Learning a target one mutation at a time: a minibinder on an HPt domain

The target is an HPt domain-containing protein from Bacillota, and its sequence is: MNIRECYDTIGADFEDVLGRLGSESLIQRFALKFIDDGSYNELTEALAEKNAEKAFRAAHTLKGICLNLGLKNLYTVSSDLTEKLRGRELDGYEALYEKVSEQYKITVNALKSVE
The starting minibinder, 71 residues long, is: MTEEEIEALLAEFAERHREAYGGEVLPFDPALWKRDPAKFLRQIEAAIERTDDGEGFNILLRIYALVRRAQ

Co-folded model of the target and the binder:
Amino acid sequence: MNIRECYDTIGADFEDVLGRLGSESLIQRFALKFIDDGSYNELTEALAEKNAEKAFRAAHTLKGICLNLGLKNLYTVSSDLTEKLRGRELDGYEALYEKVSEQYKITVNALKSVE
Amino acid sequence: MTEEEIEALLAEFAERHREAYGGEVLPFDPALWKRDPAKFLRQIEAAIERTDDGEGFNILLRIYALVRRAQ
């Protein structure tokens, strides 16, 4: 599967990212770098530790990367969790985190299939 | 306005780099983005591939897009 097909599969906006980064090969290299990005793991660990400050920073970073890479679905759920965590209140985070976890797995699994 | 945003992001990355690495040379020449943007963008590409933290990755991605658009 090529990177354009991958973006179509996960509902991402390939043409928007192409306009910003300029080439399909560059999009592929930067998007595949995302597979190794630690922000999602940092978010998961911070929530397990009940460290709302670290969780907010990790969610905010993940949201920003998704925006810049055009990973629209993961961006949307990461943004929702970021807004929840902005007040540093953890009460009720679990449902928002589950949506992030689901979209993260979908996104990363799709990116791993790019050749 | 775009120039101001680029300069702010360059400064933010430099501060993070200094905090993380002490006095290590930046992976790009921040003065190049106006003078030789093609060379600057190649340096940012390499920096993106070498970065090991999400905040640095995010900043570099945004610098890349803004400098490219300013062309």
The structures and the effects on binding described here are all computed with a structural model; they are likely, but no experiment has verified them.

Q: The starting binder is the first template, meaning the best design so far. The first design carries three mutations: E49W on helix 2, and F57E and R62N on helix 3. How does it compare?

A: It is predicted to weaken binding, so the template stays as it is. In the template, the binder's Glu49 forms a salt bridge with the target's Arg29, and its backbone hydrogen-bonds to the target's Lys33. Trp49 keeps neither and only rests against Lys33. The binder's Phe57 sits against the target's Lys33, Phe34 and Ile65; Glu57 gains a salt bridge with Lys33 but lies near the like-charged Asp37. Position 62 has only slight contact with the target's Asn68 either way. A likely reason is that a charged side chain replaces an aromatic one beside Phe34 and Ile65, though the three mutations cannot be separated.

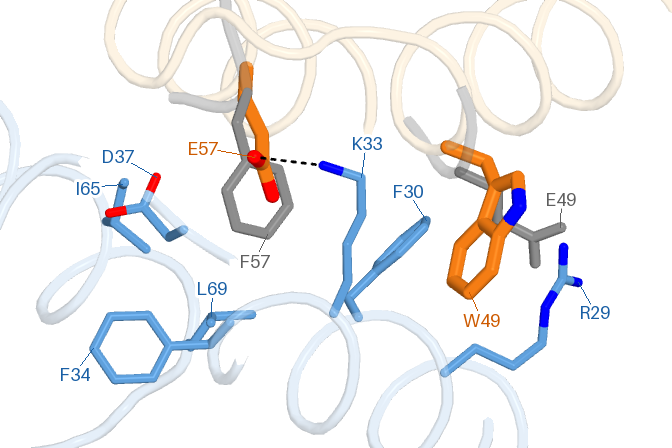
Close-up of F57E and E49W, with the old side chains gray, the new ones orange and the target's residues blue, among them Arg29, Lys33, Asp37 and Ile65. Here and below, any dashes link polar atoms that lie close in one sampled model; the text goes by what most predictions agree on, which may be fewer bonds.

Q: The next design returns to the template and changes two glutamates, with E45N on helix 2 and E55I on helix 3. What happens to binding?

A: Binding is again predicted to weaken, and neither mutation is kept. Glu45 of the binder lies against the target's Leu26 and Phe30 and forms a salt bridge with Arg29. Asn45 retains only the contact with Phe30. At position 55, isoleucine touches the target's Thr61 just as glutamate does. The lost salt bridge may account for the drop, since asparagine carries no charge to offer Arg29, but the pair was tested together.

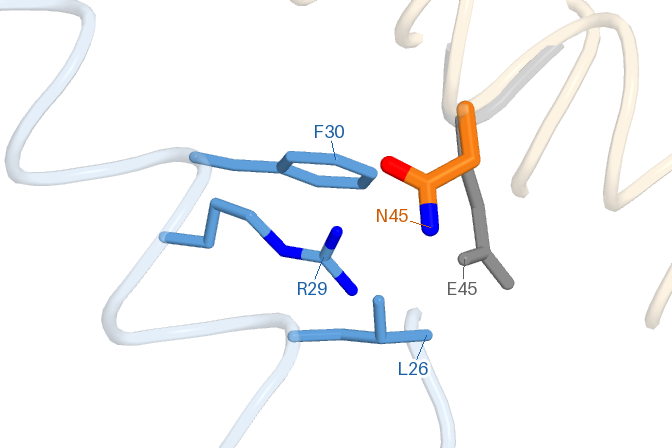
Close-up of E45N, with the target's Leu26, Arg29 and Phe30.

Q: Now a single mutation on helix 2 of the template: I48R. Better, worse or no different?

A: I48R is predicted to weaken binding by a large margin, and the template is unchanged. Ile48 of the binder nestles against the target's Phe30. The model cannot place Arg48 with confidence, so its contacts are unknown. The plausible reading is that a greasy side chain suits Phe30, while a long, charged one does not. Because this mutation was made alone, the loss belongs to it.

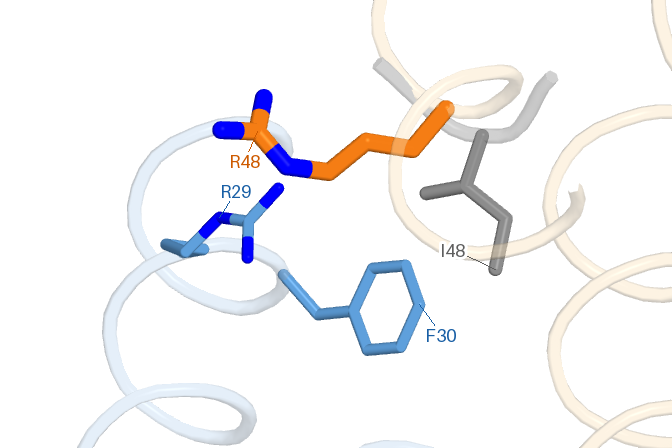
Close-up of I48R, with the target's Arg29 and Phe30.

Q: Two mild mutations come next: E4D on helix 1 and Y64F on helix 3. What is their combined effect?

A: This design is predicted to strengthen binding, and it becomes the new template, carrying Asp4 and Phe64. Position 4 has no steady contact with the target before or after. At position 64, tyrosine and phenylalanine both lie against the target's Leu21, Leu26 and Phe30. With the listed contacts unchanged, they do not explain the gain. One possibility is that the less polar phenylalanine is more at home among these greasy residues, but E4D was present too and could share the credit.

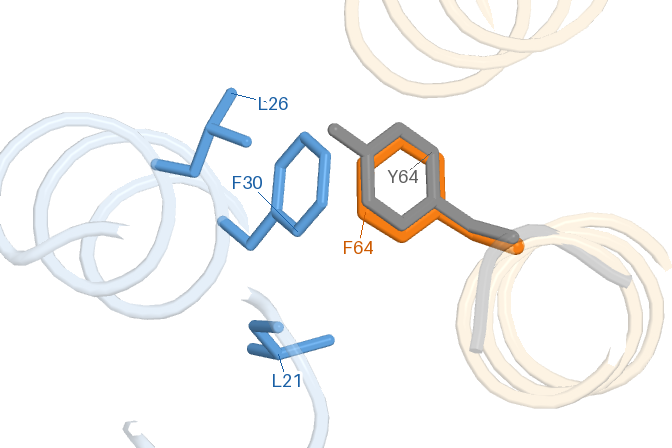
Close-up of Y64F, with the target's Leu21, Leu26 and Phe30.

Q: Position 64 is now phenylalanine. What if it becomes leucine, through F64L alone?

A: The mutation is predicted to weaken binding, and Phe64 stays. Leu64 still meets the target's Phe30 but no longer reaches Leu21 or Leu26. Elsewhere, the binder's Glu45 loses its salt bridge with the target's Arg29, while Phe57 gives up Phe34 and Asp37 and picks up Leu69. Leucine is greasy too, so the difference probably lies in the size and flat aromatic ring of phenylalanine, which covers more of this patch.

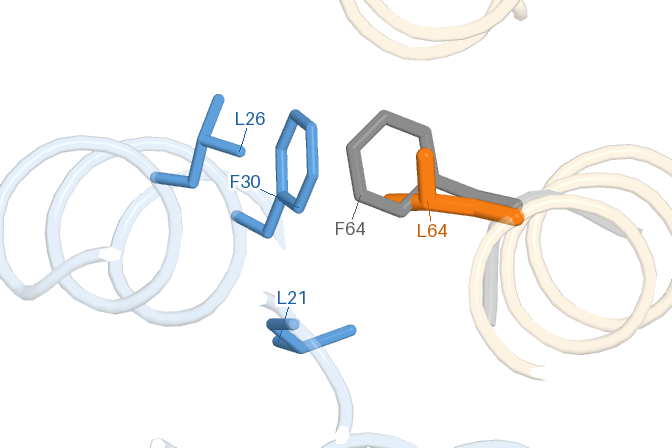
Close-up of F64L, with the target's Leu21, Leu26 and Phe30.

Q: Three neighbors on helix 2 change at once: I48F, E49R and R50H. Where does that leave the design?

A: It is predicted to bind much more weakly, and the template does not change. Phe48 still touches the target's Phe30. Arg49, however, replaces a salt bridge to the target's Arg29 with a like charge close by, and the backbone hydrogen bond to Lys33 disappears. His50 has no steady contact, where Arg50 had only a slight one with Lys33. The binder's Glu45 also loses Phe30. Repulsion between two arginines is a reasonable suspect, although the design does not show how much each mutation contributes.

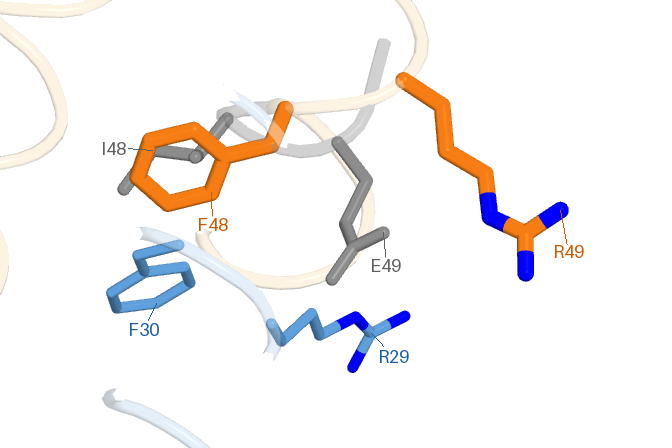
Close-up of I48F and E49R, with the target's Arg29 and Phe30.

Q: Helix 3 now takes three mutations: F57P, L61F and F64M. How does binding respond?

A: A large loss is predicted, and all three are dropped. In the template, the binder's Phe57 lies against the target's Lys33, Phe34, Asp37 and Ile65, Leu61 against Phe30, Ile65, Asn68 and Leu69, and Phe64 against Leu21, Leu26 and Phe30. None of the three replacements gets a confident placement. Proline commonly disrupts helices, which could unsettle the whole segment, but the mutations came together and the blame cannot be divided.

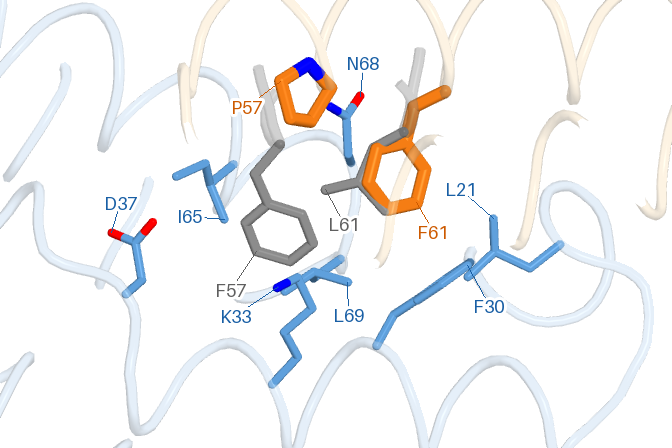
Close-up of L61F and F57P, with target residues including Phe30, Lys33, Ile65 and Leu69.

Q: L66A shortens a side chain on helix 3. Does the prediction move?

A: Yes: L66A is predicted to strengthen binding, and Ala66 joins Asp4 and Phe64 in the template. Neither leucine nor alanine has steady contact with the target here, and the one listed change is a loss, that of the binder's Phe57 against the target's Phe34. The contacts therefore do not explain the improvement. Since the mutation was made alone, the gain is its own, even if the cause stays open.

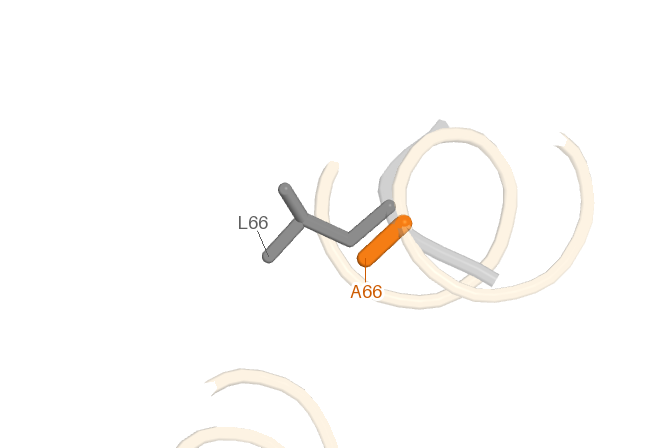
Close-up of L66A; no target residue is close enough to be drawn.

Q: At the start of helix 3, G54V adds a side chain where there was none. What does the model make of it?

A: Binding is predicted to weaken greatly, and Gly54 stays. Glycine only grazes the target's Asp37, Ser39, Thr61 and Ile65. Val54 presses against Asp37, Gly38, Ser39 and Thr61, so it has more contact, not less. Meanwhile the side chain of the binder's Asn58 loses its hydrogen bond to the target's Asn68 and gains one to the backbone of Ile65. Perhaps the added bulk crowds a place that suits only the smallest residue; extra contact is clearly no guarantee of a better design.

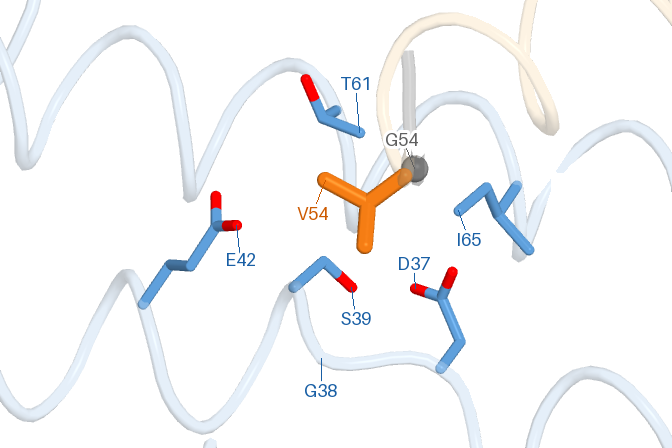
Close-up of G54V, with target residues including Asp37, Gly38, Ser39 and Thr61.

Q: N58L exchanges a polar side chain on helix 3 for a greasy one. Which way does it go?

A: Neither: predicted binding is about the same, and the template keeps Asn58. Both residues lie against the target's Gly64 and Ile65, but leucine cannot make asparagine's hydrogen bond to the target's Asn68. The binder's Glu45 also loses contact with Arg29 and Phe30, and Glu55 with Thr61, while Phe57 gains Phe34. Leucine's greasier surface may roughly repay the lost hydrogen bond.

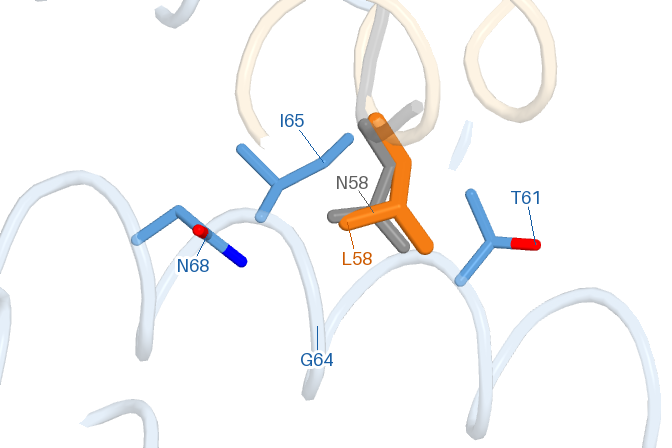
Close-up of N58L, with the target's Thr61, Gly64, Ile65 and Asn68.

Q: E55A trims a charged side chain on helix 3 down to a methyl group. What does that cost or gain?

A: Almost nothing, by the prediction, and Glu55 stays in the template. Glu55 of the binder touches the target's Arg57 and Thr61 and forms a salt bridge with Arg57. Ala55 retains just a light touch on Thr61. The salt bridge seems to add little overall, possibly because charged groups must give up water to pair.

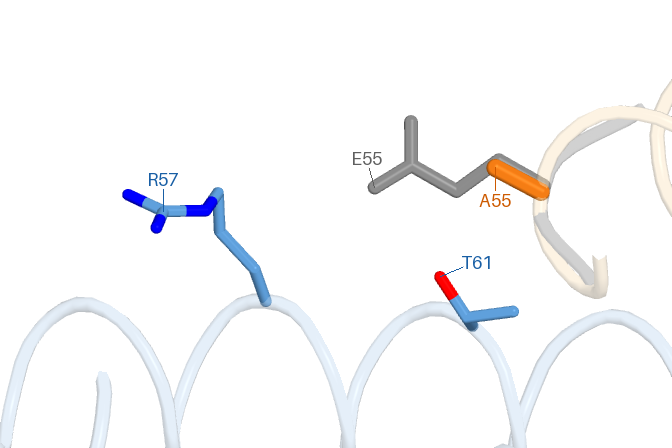
Close-up of E55A, with the target's Arg57 and Thr61.

Q: A65G removes a single methyl group from helix 3. Is that enough to matter?

A: Not noticeably: binding is predicted to stay level, and Ala65 is retained. Alanine rests against the target's Arg20, and glycine scarcely reaches it. The binder's Leu61 gains contact with Ile65. So small a side chain probably has little to lose.

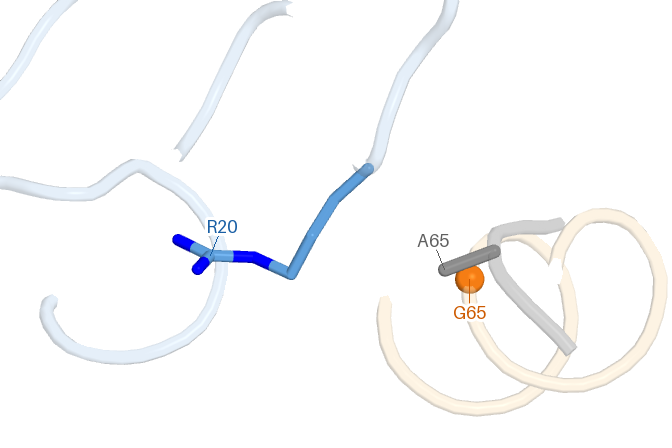
Close-up of A65G, with the target's Arg20.

Q: Another triple on helix 3 combines N58E, L61H and R62T. How does it fare?

A: It is predicted to weaken binding severely, and the template stands. Glu58 still meets the target's Gly64 and Ile65, but its link to Asn68 now comes from its backbone rather than its side chain. His61 keeps Leu61's contacts with Phe30, Asn68 and Leu69 and adds Leu21. Thr62 gains a hydrogen bond to Asn68. So contacts are largely kept while binding suffers. Putting polar histidine among greasy residues may be part of the reason, but no single mutation can be blamed.

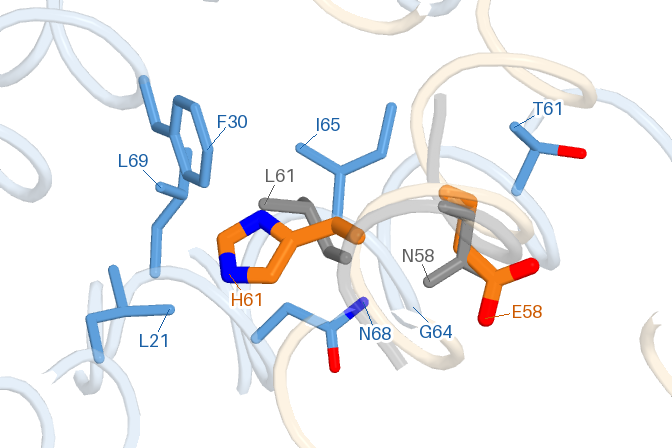
Close-up of L61H and N58E, with target residues including Phe30, Ile65, Asn68 and Leu69.

Q: The next design removes three charges: E49Q on helix 2, with R62Q and R68F on helix 3. What is the result?

A: The trio is predicted to strengthen binding, and all three mutations enter the template. Gln49 gives up the salt bridge with the target's Arg29, but its side chain hydrogen-bonds to that residue's backbone, and its own backbone still bonds to Lys33. Gln62 has the same slight contact with Asn68 as before. Phe68 loses arginine's hydrogen bond to the backbone of Gly19, yet lies against Arg20, Leu21 and Gly22. An aromatic ring beside Leu21 could well help, though the gain belongs to the set.

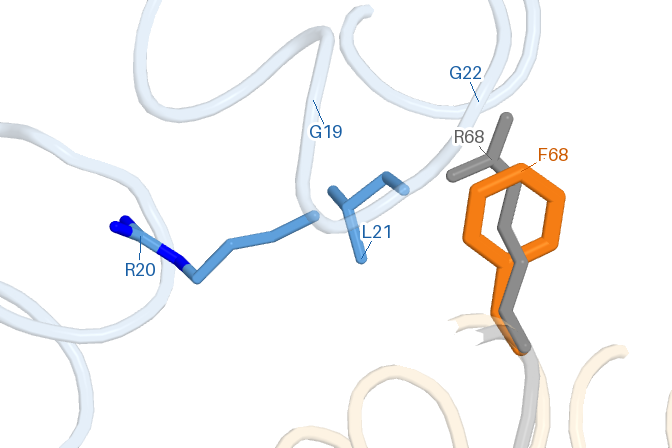
Close-up of R68F, with the target's Gly19, Arg20, Leu21 and Gly22.

Q: R16H on helix 1 is paired with Q49R on helix 2. What does the pair do?

A: It is predicted to weaken binding, so Arg16 and Gln49 remain. Arg16 of the binder sits near the like-charged Arg57 of the target, and His16 has no steady contact, so relieving that clash does not rescue the design. Arg49 keeps the backbone hydrogen bond to Lys33 but loses the side-chain one to the backbone of Arg29. A positive charge near Arg29 and Lys33 is a likely handicap, though the pair was not split.

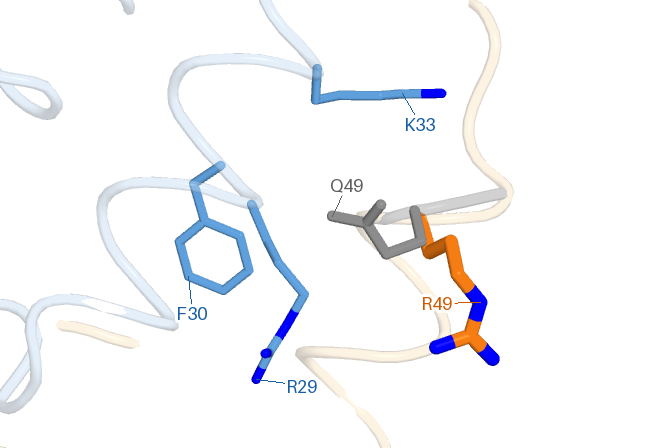
Close-up of Q49R, with the target's Arg29, Phe30 and Lys33.

Q: Last, R50E reverses a charge on helix 2. Does it change the picture?

A: Hardly: predicted binding is about the same, and Arg50 stays. Either side chain has only marginal contact with the target's Lys33. The hydrogen bond from Gln49 to the backbone of Arg29 is lost. Any attraction between Glu50 and Lys33 may be too loose to count for much.

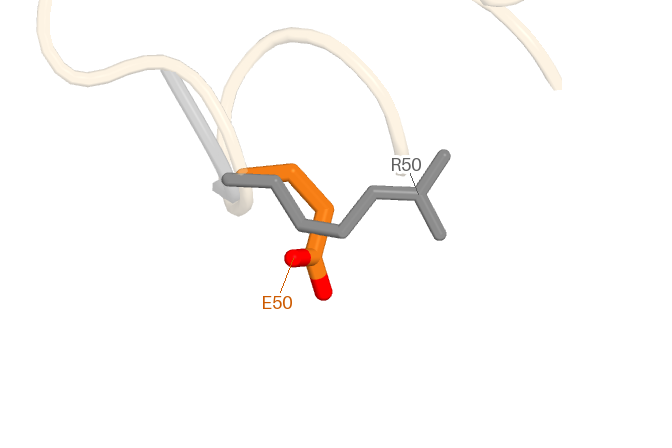
Close-up of R50E; no target residue is close enough to be drawn.

The best design is therefore the template with E4D, Y64F, L66A, E49Q, R62Q and R68F, predicted to bind far more strongly than the starting binder. Its sequence is: MTEDEIEALLAEFAERHREAYGGEVLPFDPALWKRDPAKFLRQIEAAIQRTDDGEGFNILLQIFAAVFRAQ

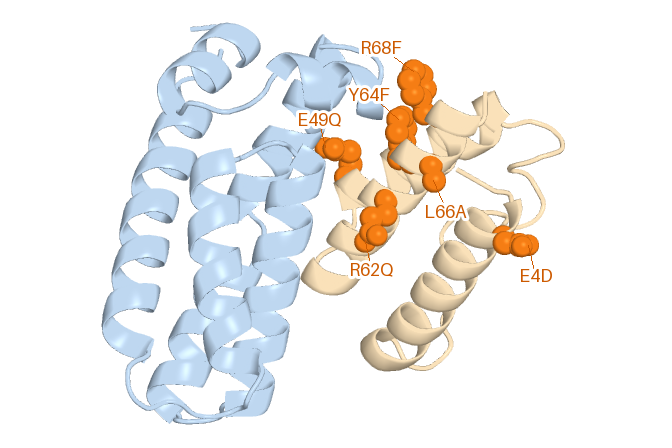
The whole final complex, with the target pale blue, the binder pale orange, and the side chains that differ from the start shown as orange spheres.

What does this target want from a binder? The predictions favor a greasy face on helices 2 and 3, set against the target's Leu21, Leu26, Phe30, Ile65 and Leu69. On the binder, position 48 wants a greasy side chain such as isoleucine, and arginine there is costly. Position 64 favors phenylalanine over leucine, and probably over tyrosine. Phe57 and Leu61 appear to belong to the same face, but they were changed only alongside other residues, so their individual weight is uncertain. Phenylalanine at 68 came in with a winning set and looks promising.

Around that face, polarity matters. Glutamate at 45 suits the target's Arg29, though the evidence comes from a paired change. At 49, glutamine does well in company, while both designs with arginine there lose. Position 54 should stay glycine. Positions 50, 55, 58 and 65 tolerated the single mutations tried, so they offer some freedom, and alanine at 66 helps for reasons the contacts do not show. Above all, avoid charge against Phe30, added bulk at 54, and the assumption that more contacts mean stronger predicted binding.